The starting design is a nanobody (VHH) that lays its CDR loops and part of its framework against a largely helical, methionine-rich surface of the target, a DUF3764 domain-containing protein from a Deltaproteobacteria bacterium. All structures and binding outcomes here are computed rather than measured.

Target sequence: MKILASAKITKGWDHWKSVFESDRHKQIRSDAGVDVVGYGYHPETGRAYVVQEVVSMETMQKVMVENQNALDEVGVDMSTMQMIPLEG

Starting binder: QVQLVESGGGLVQAGDSLRLSCAASGRTEDIRFMGWFRQAPGKERERVASINVRDGSTDYADSVKGRFTISRDNAKRTLYLQMNTLKPEDTAVYYCAALDRYFTWYWGQGTQVTVSS

Folding the sequences together gives this model.
Amino acid sequence: MKILASAKITKGWDHWKSVFESDRHKQIRSDAGVDVVGYGYHPETGRAYVVQEVVSMETMQKVMVENQNALDEVGVDMSTMQMIPLEG
Amino acid sequence: QVQLVESGGGLVQAGDSLRLSCAASGRTEDIRFMGWFRQAPGKERERVASINVRDGSTDYADSVKGRFTISRDNAKRTLYLQMNTLKPEDTAVYYCAALDRYFTWYWGQGTQVTVSS
């Protein structure tokens, strides 16, 4: 299923992008069966957006719980996180 | 809205056991995962253990495998952490957390565990 994930970033866009594209974070996604379709940054709101294919919402929840510190590493404000399922 | 209240922390000696409890209240039917996290002074918060509330499967940080056990009593809406063979490096504030189906996190206020040598 396809989801639109977003959150305000806390460590800047260059840092977010560097960590998101790191081998460690690629491995986390690969192990969880998460396939990134695309990502971007909206400067006016300070939010990063990721479109990704996942097995289920439960899979994404499991990844977030088991790798909570990965979200801290990439620099997101978890209180602003949104996950919107997409048709298509 | 979900409220989480931890209890069971305290001061113990290395090698002792402690059992932490986390009482959940409010709209708990949407919770999908629960867990214990800890934060020592000057360190980042880290995951200790987690449980899938639907199938009961568990996951543990390597540092606590074989010593800690997470469990849940659905009827009492209570999450537990049995901590055996405690070490000084286990000293931290322990937080109960839940993640719901809408990806909303809920956190307790924490309970202090101090392990003296």

Numbering is sequential along each chain, with no antibody scheme applied, and every mutation is in the binder. In CDR3, Leu99, Phe103 and Trp105 cover a patch around target Gln61, Met64 and Val65. CDR1 adjoins this patch, CDR2 faces the acidic target residues Glu58 and Glu66, and framework Phe37 rests against target Gln68.

Round 1 combines p.Arg32Gln, p.Arg54Lys and p.Leu99Tyr. Arg32 lies against target Gln61, Arg54 grazes target Glu58, and Leu99 covers target Gln61 and Val65. The prediction is a large regression from the running best, which remains the starting design. No reliable pose emerges; a tyrosine ring may be too bulky for the space that leucine fills.

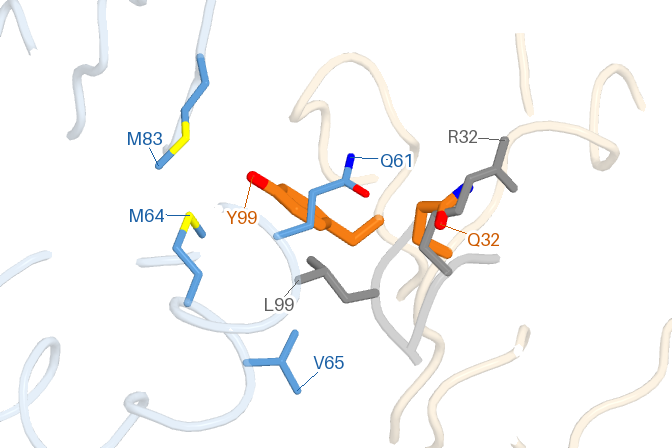
Mutations p.Leu99Tyr and p.Arg32Gln, with old side chains gray, new ones orange, and target Gln61, Met64, Val65 and Met83 blue. These views use one predicted model apiece and draw its polar contacts as dashes; the discussion ignores those that don't recur across predictions.

Round 2 pairs p.Arg54Lys, on the fringe of target Glu58, with p.Phe103Ile, where the ring contacts target Met57, Met60, Gln61, Met64 and Met83. The variant is predicted to bind less readily and is set aside. Lys54 forms a salt bridge with target Glu58, and Ile103 keeps the ring's partners. However, binder Phe33 and Asn52 lose target Glu58, and binder Arg47 gives up its hydrogen bond to the target Glu66 backbone while gaining contact with Val65. These losses may outweigh the new charge pair.

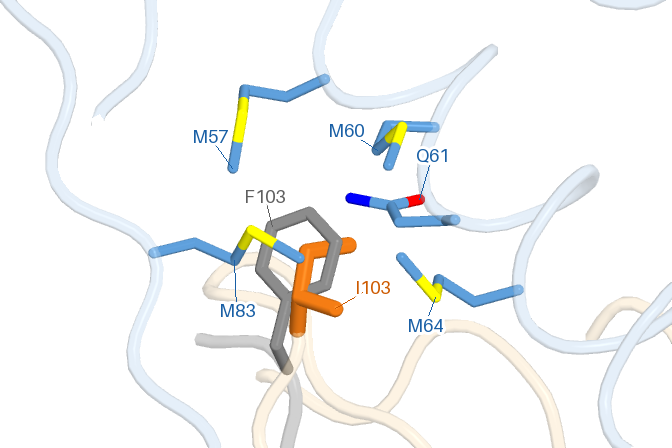
Mutation p.Phe103Ile among target Met57, Met60, Gln61, Met64 and Met83.

Round 3 introduces p.Leu99Trp and p.Phe103Val, replacing two side chains that share target Gln61. There is reason to expect much weaker binding, and neither is kept. The binder cannot be placed with confidence, perhaps because the indole crowds the target helix.

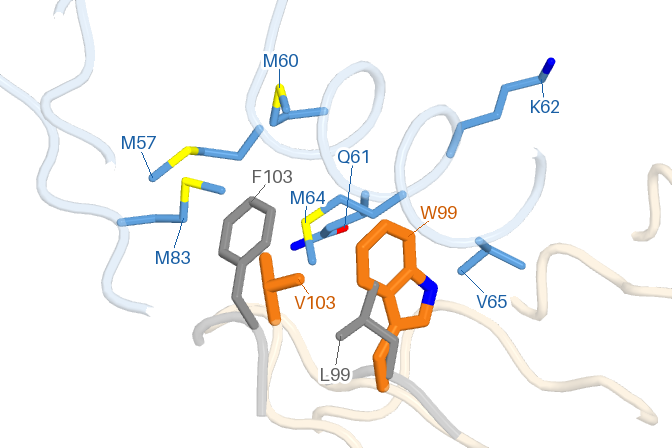
Mutations p.Phe103Val and p.Leu99Trp, overlaid on the earlier pose, near target Gln61, Met64 and Val65.

Round 4 makes p.Leu99Ile, p.Arg101Gly and p.Phe103Tyr. All three original residues meet target Gln61, Arg101 through a hydrogen bond from its backbone. For predicted binding, the set is very harmful and is dropped. The pose is uncertain, but glycine could loosen CDR3, and the tyrosine hydroxyl may sit poorly among methionines.

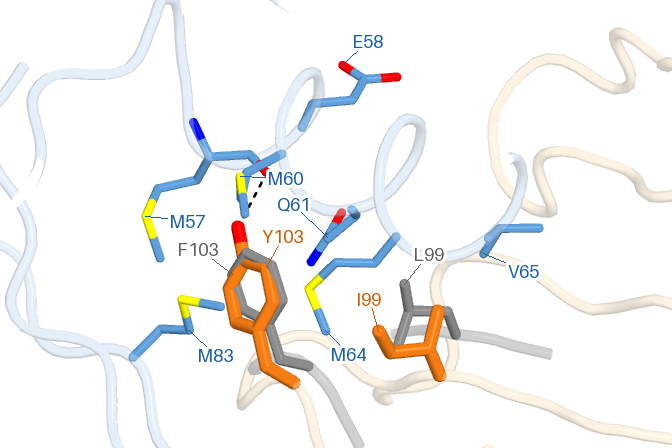
Mutations p.Phe103Tyr and p.Leu99Ile near target Met57, Gln61, Met64 and Val65.

Round 5 applies p.Arg32Glu, p.Asp59Lys and p.Phe103Leu. Arg32 touches target Gln61, Asp59 lies against the like-charged target Glu66, and Phe103 occupies the methionine patch. The computed effect on binding, judged against the running best, is a large reduction. Lysine should in principle complement target Glu66, but no dependable pose shows whether it does, and the cause stays unresolved.

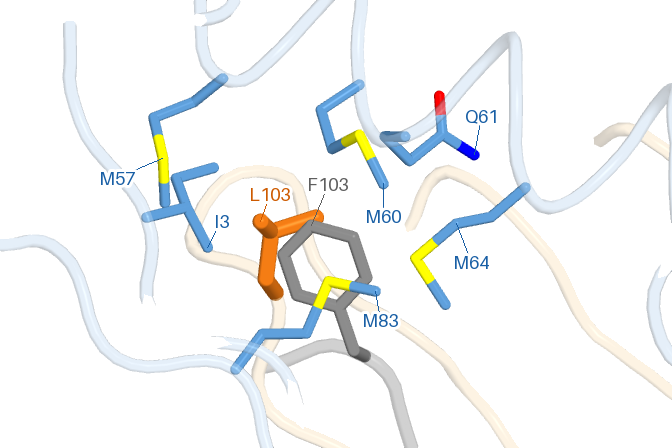
Mutation p.Phe103Leu near target Ile3, Met57, Met60, Met64 and Met83.

Round 6 tests p.Asn52Arg and p.Trp105Tyr. Asn52 hydrogen-bonds to target Glu58, while Trp105 spans target Met64, Val65, Gln68 and Met78. With both mutations present, the binder's hold is expected to loosen greatly, so the starting design stands. New contacts cannot be assigned, though tyrosine plausibly covers this broad, mostly nonpolar surface less well than tryptophan.

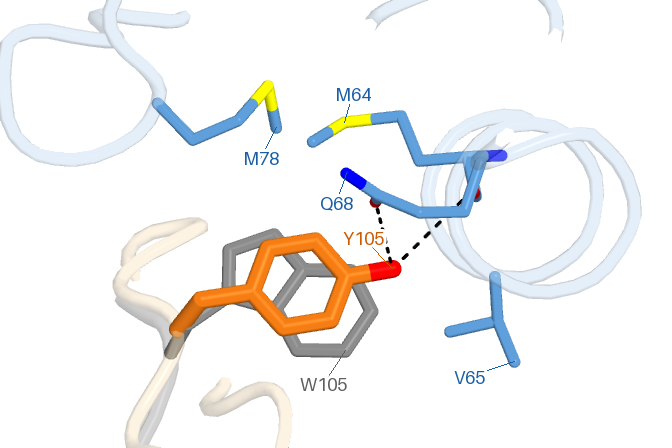
Mutation p.Trp105Tyr beside target Met64, Val65, Gln68 and Met78.

Round 7 brings p.Phe33Asp, p.Leu99Glu and p.Phe103Tyr. Phe33 contacts target Glu58, Gln61, Lys62 and Val65, and the two CDR3 residues also meet target Gln61. The modelled result is a large regression, with no settled pose. Putting carboxylates against nonpolar surface, near the target's own glutamates, is probably costly.

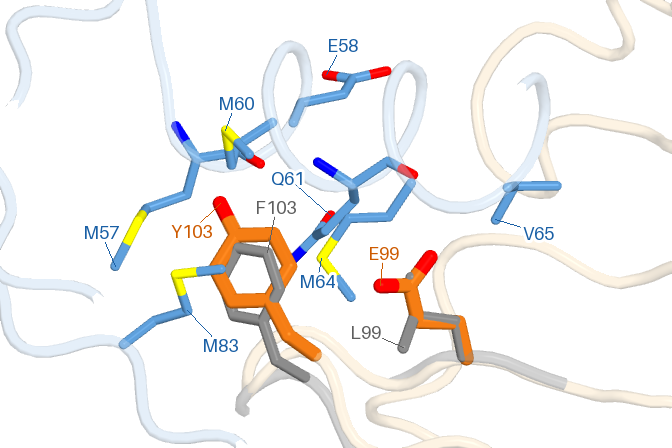
Mutations p.Phe103Tyr and p.Leu99Glu, overlaid on the earlier pose, near target Glu58, Gln61, Met64 and Val65.

Round 8 makes p.Phe33Val and p.Phe103Val, removing one ring from beside target Lys62 and Val65 and another from the methionine patch. The binder is now predicted to bind more readily and becomes the running best. Val33 retains only target Val65, while Val103 touches target Gln61, Met64 and Met83. Binder Tyr102 gains a backbone-to-backbone hydrogen bond with Met83 in a target strand, and framework Arg45 gains a salt bridge with target Asp72. Binder Arg47 moves from target Glu66 to Val65, and binder Asn52 releases target Glu58. The smaller side chains may let CDR3 settle against the strand. Since Val103 also appears in round 3, its value seems to depend on the accompanying mutations.

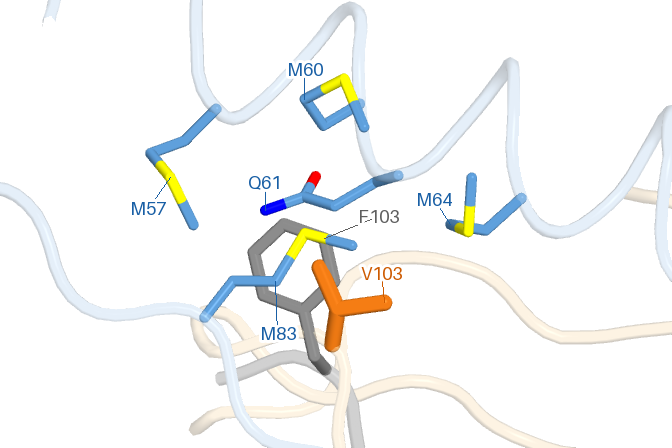
Mutation p.Phe103Val among target Met57, Met60, Gln61, Met64 and Met83.

Round 9 adds p.Arg32Tyr, p.Ser50Pro and p.Asn52His to this two-valine design. Arg32 rests on target Gln61, Ser50 brushes target Val65, and Asn52 now has no steady partner. Much weaker binding is expected, and the set is discarded. No clear pose results; proline may distort the binder strand leading into CDR2.

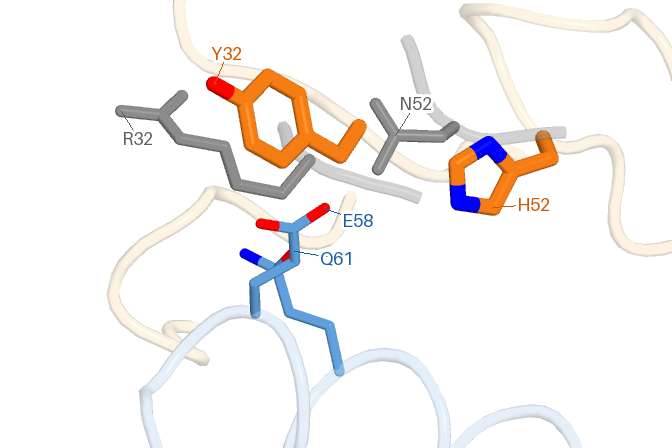
Mutations p.Arg32Tyr and p.Asn52His near target Glu58 and Gln61.

Round 10 comprises p.Arg101Thr, p.Tyr102Phe and p.Trp105Val. The Arg101 backbone bonds to target Gln61, and Tyr102 pairs with target Met83 while leaning on Pro85. Trp105 here reaches target Met64, Val65, Gln68, Leu71, Met78 and Met81, with a backbone hydrogen bond to Met78. The combination is predicted to be very harmful to binding and is not retained. The pose is undetermined, but losing the wide indole surface is the likeliest cause.

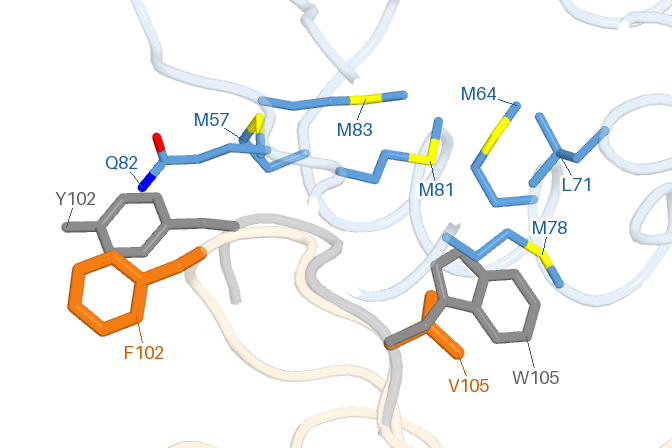
Mutations p.Trp105Val and p.Tyr102Phe, overlaid on the earlier pose, near target Met64, Leu71, Met78, Met81 and Met83.

Round 11 makes p.Tyr102Val, p.Val103Leu and p.Trp105Met, at residues whose target partners include Pro85, Met64 and Met78, respectively. Judged against the running best, the computed effect is a large reduction in binding, with no trustworthy placement. All three replacements are nonpolar, which suggests that shape and aromatic area matter beyond hydrophobicity.

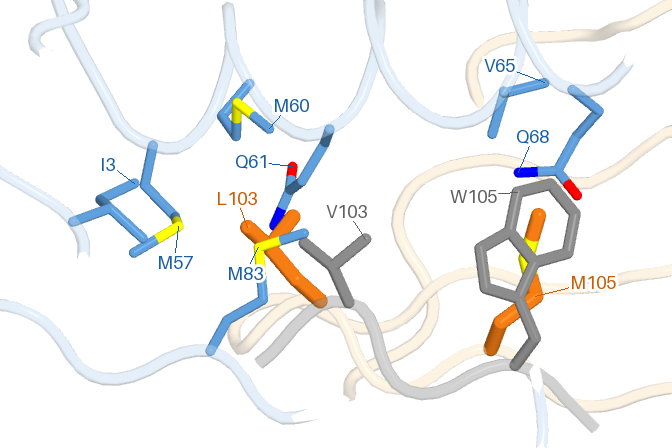
Mutations p.Val103Leu and p.Trp105Met near target Met57, Met60, Val65, Gln68 and Met83.

Round 12 introduces p.Ser50Glu, p.Val103Ile and p.Thr104Leu. Ser50 skims target Val65, Val103 sits on the methionine patch, and Thr104 hydrogen-bonds to the backbone of target Met81. The binder's predicted hold loosens sharply, and the running best stands. No pose is secure. Leucine lacks the hydroxyl that may anchor Thr104, and glutamate could be unwelcome near target Val65 and Glu66.

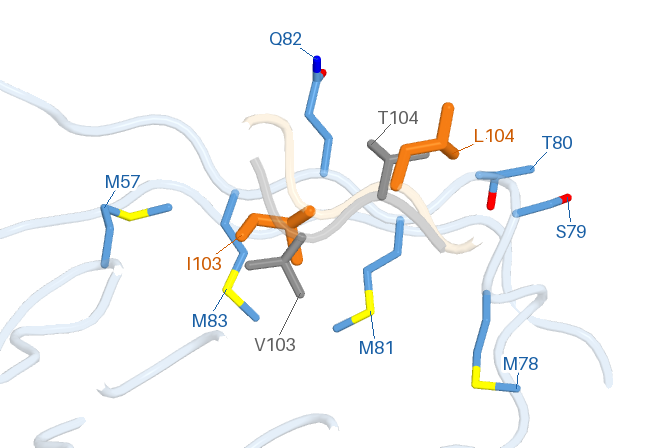
Mutations p.Val103Ile and p.Thr104Leu, overlaid on the earlier pose, near target Met57, Met78, Met81 and Met83.

Round 13 pairs p.Val33Thr, facing target Val65, with p.Tyr102Asp, where tyrosine engages target Met83 and Pro85. The prediction is a large regression from the running best. Thr33 keeps target Val65 and adds a hydrogen bond to Gln61, but Asp102 only grazes target Met83. Among other shifts, binder Thr104 loses its bond to target Met81, and target Asp72 loses its salt bridge with binder Arg45 and lies near binder Glu44 instead. The ring at position 102 may help hold CDR3 along the target strand, although the threonine could share responsibility.

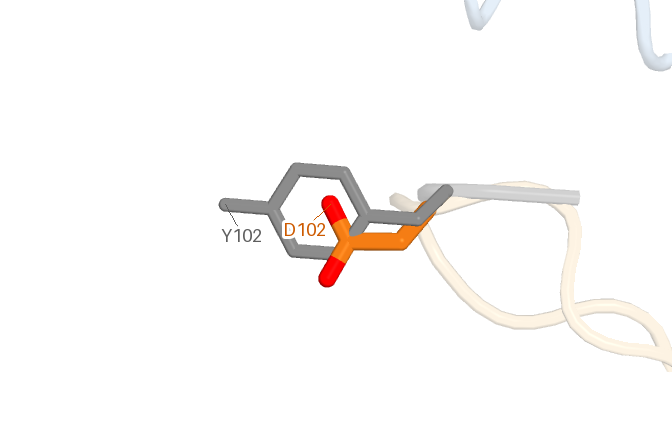
Mutation p.Tyr102Asp, with the old binder overlaid on the new pose and no target residue close enough to draw.

Round 14 tests p.Leu99Phe and p.Val103His. Leu99 covers target Gln61 and Val65, and Val103 meets target Gln61, Met64 and Met83. There is reason to expect far weaker binding, and both are dropped. The model finds no convincing arrangement, possibly because both rings add bulk and histidine brings polarity among the methionines.

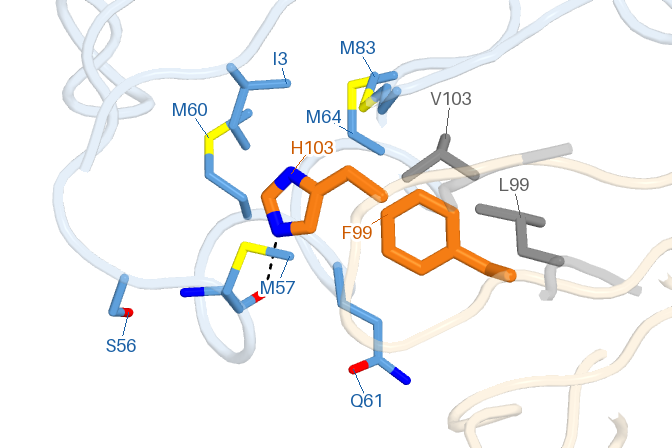
Mutations p.Val103His and p.Leu99Phe near target Met57, Met60, Gln61, Met64 and Met83.

Round 15 applies p.Val33Thr, p.Ser50Lys and p.Leu99Thr to residues that all touch target Val65, Ser50 only lightly. For modelled binding, the set is very harmful and is rejected. Contacts cannot be read reliably, but surrounding a valine with polar and charged groups probably erodes its hydrophobic cover.

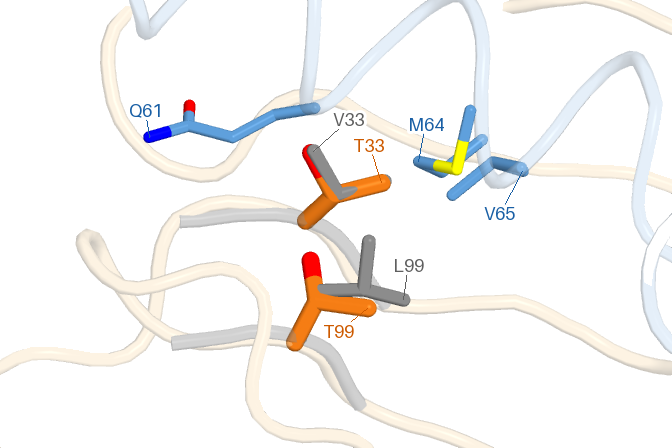
Mutations p.Leu99Thr and p.Val33Thr, overlaid on the earlier pose, near target Gln61, Met64 and Val65.

Round 16 combines p.Ser50Asn, p.Asp59Gln and p.Arg101Tyr. Ser50 scarcely reaches target Val65, Asp59 is close to the negative charge of target Glu66, and the Arg101 backbone bonds to target Gln61. The predicted effect on binding is an improvement, and all three enter the running best. Asn50 now rests against target Val65, and Gln59 contacts and hydrogen-bonds to target Glu66. Tyr101 preserves the backbone bond and adds contact with target Met57, while binder Val103 gains target Met60. Replacing repulsion with a hydrogen bond and filling out the packing are both plausible contributions, though their shares cannot be separated.

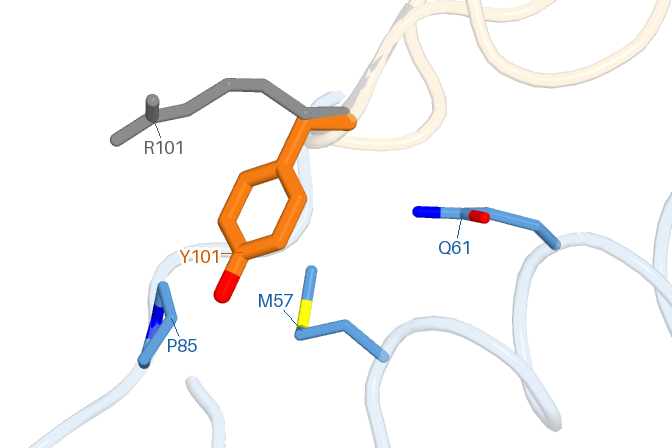
Mutation p.Arg101Tyr beside target Met57, Gln61 and Pro85.

Round 17 makes p.Gln59Ala and p.Val103Ile. Gln59 bonds to target Glu66, and Val103 touches target Met60, Gln61, Met64 and Met83. With this pair present, the binder's hold is expected to loosen, and neither is kept. Ala59 hardly reaches target Glu66. Ile103 adds target Met57, and binder Arg54 forms a salt bridge with target Glu58, but binder Thr104 loses the target Met81 backbone. The lost hydrogen bonds may matter more than these gains.

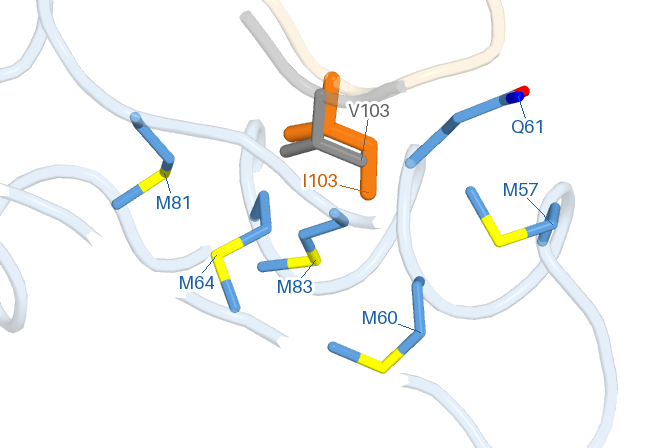
Mutation p.Val103Ile among target Met57, Met60, Gln61, Met64, Met81 and Met83.

The overall best is the round 16 design, carrying p.Phe33Val, p.Ser50Asn, p.Asp59Gln, p.Arg101Tyr and p.Phe103Val. Its interface is modelled with confidence, and its predicted binding is far better than that of the starting design.

Final binder: QVQLVESGGGLVQAGDSLRLSCAASGRTEDIRVMGWFRQAPGKERERVANINVRDGSTQYADSVKGRFTISRDNAKRTLYLQMNTLKPEDTAVYYCAALDYYVTWYWGQGTQVTVSS

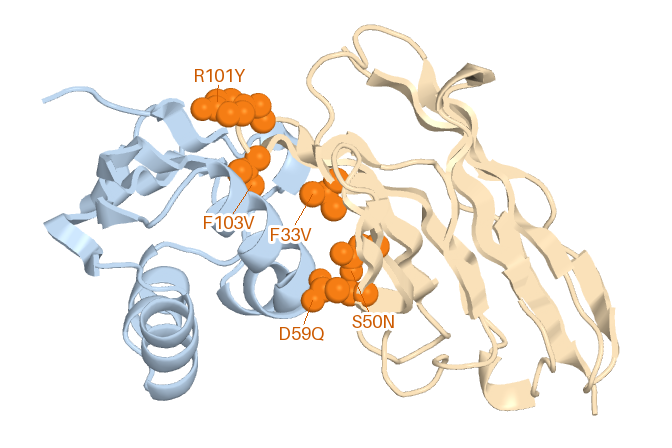
The whole final complex, with the target pale blue, the binder pale orange, and side chains that differ from the start as orange spheres.

The predictions favor a binder whose CDR3 fits the target's methionine-rich surface while hydrogen-bonding to the backbone of target Met81 and Met83. Every round changes several residues, so preferences at single positions are inferences. In the binder's core contacts, they point to leucine at 99, a compact valine at 103, a hydroxyl-bearing threonine at 104 and a broad tryptophan at 105, with tyrosines at 101 and 102 against target Met57 and Pro85. Around these, they favor binder Val33 and Asn50 beside target Val65, a neutral hydrogen-bonding Gln59 opposite target Glu66, and framework Arg45 paired with target Asp72.

The predictions disfavor every tested combination that replaces binder Leu99, Tyr102, Thr104 or Trp105, enlarges Val103, or puts a charge at binder position 33, 50 or 99, next to target Val65. An added salt bridge to target Glu58 rescues neither variant that gains it, so the fit of CDR3 and its bonds to the target backbone appear to come first.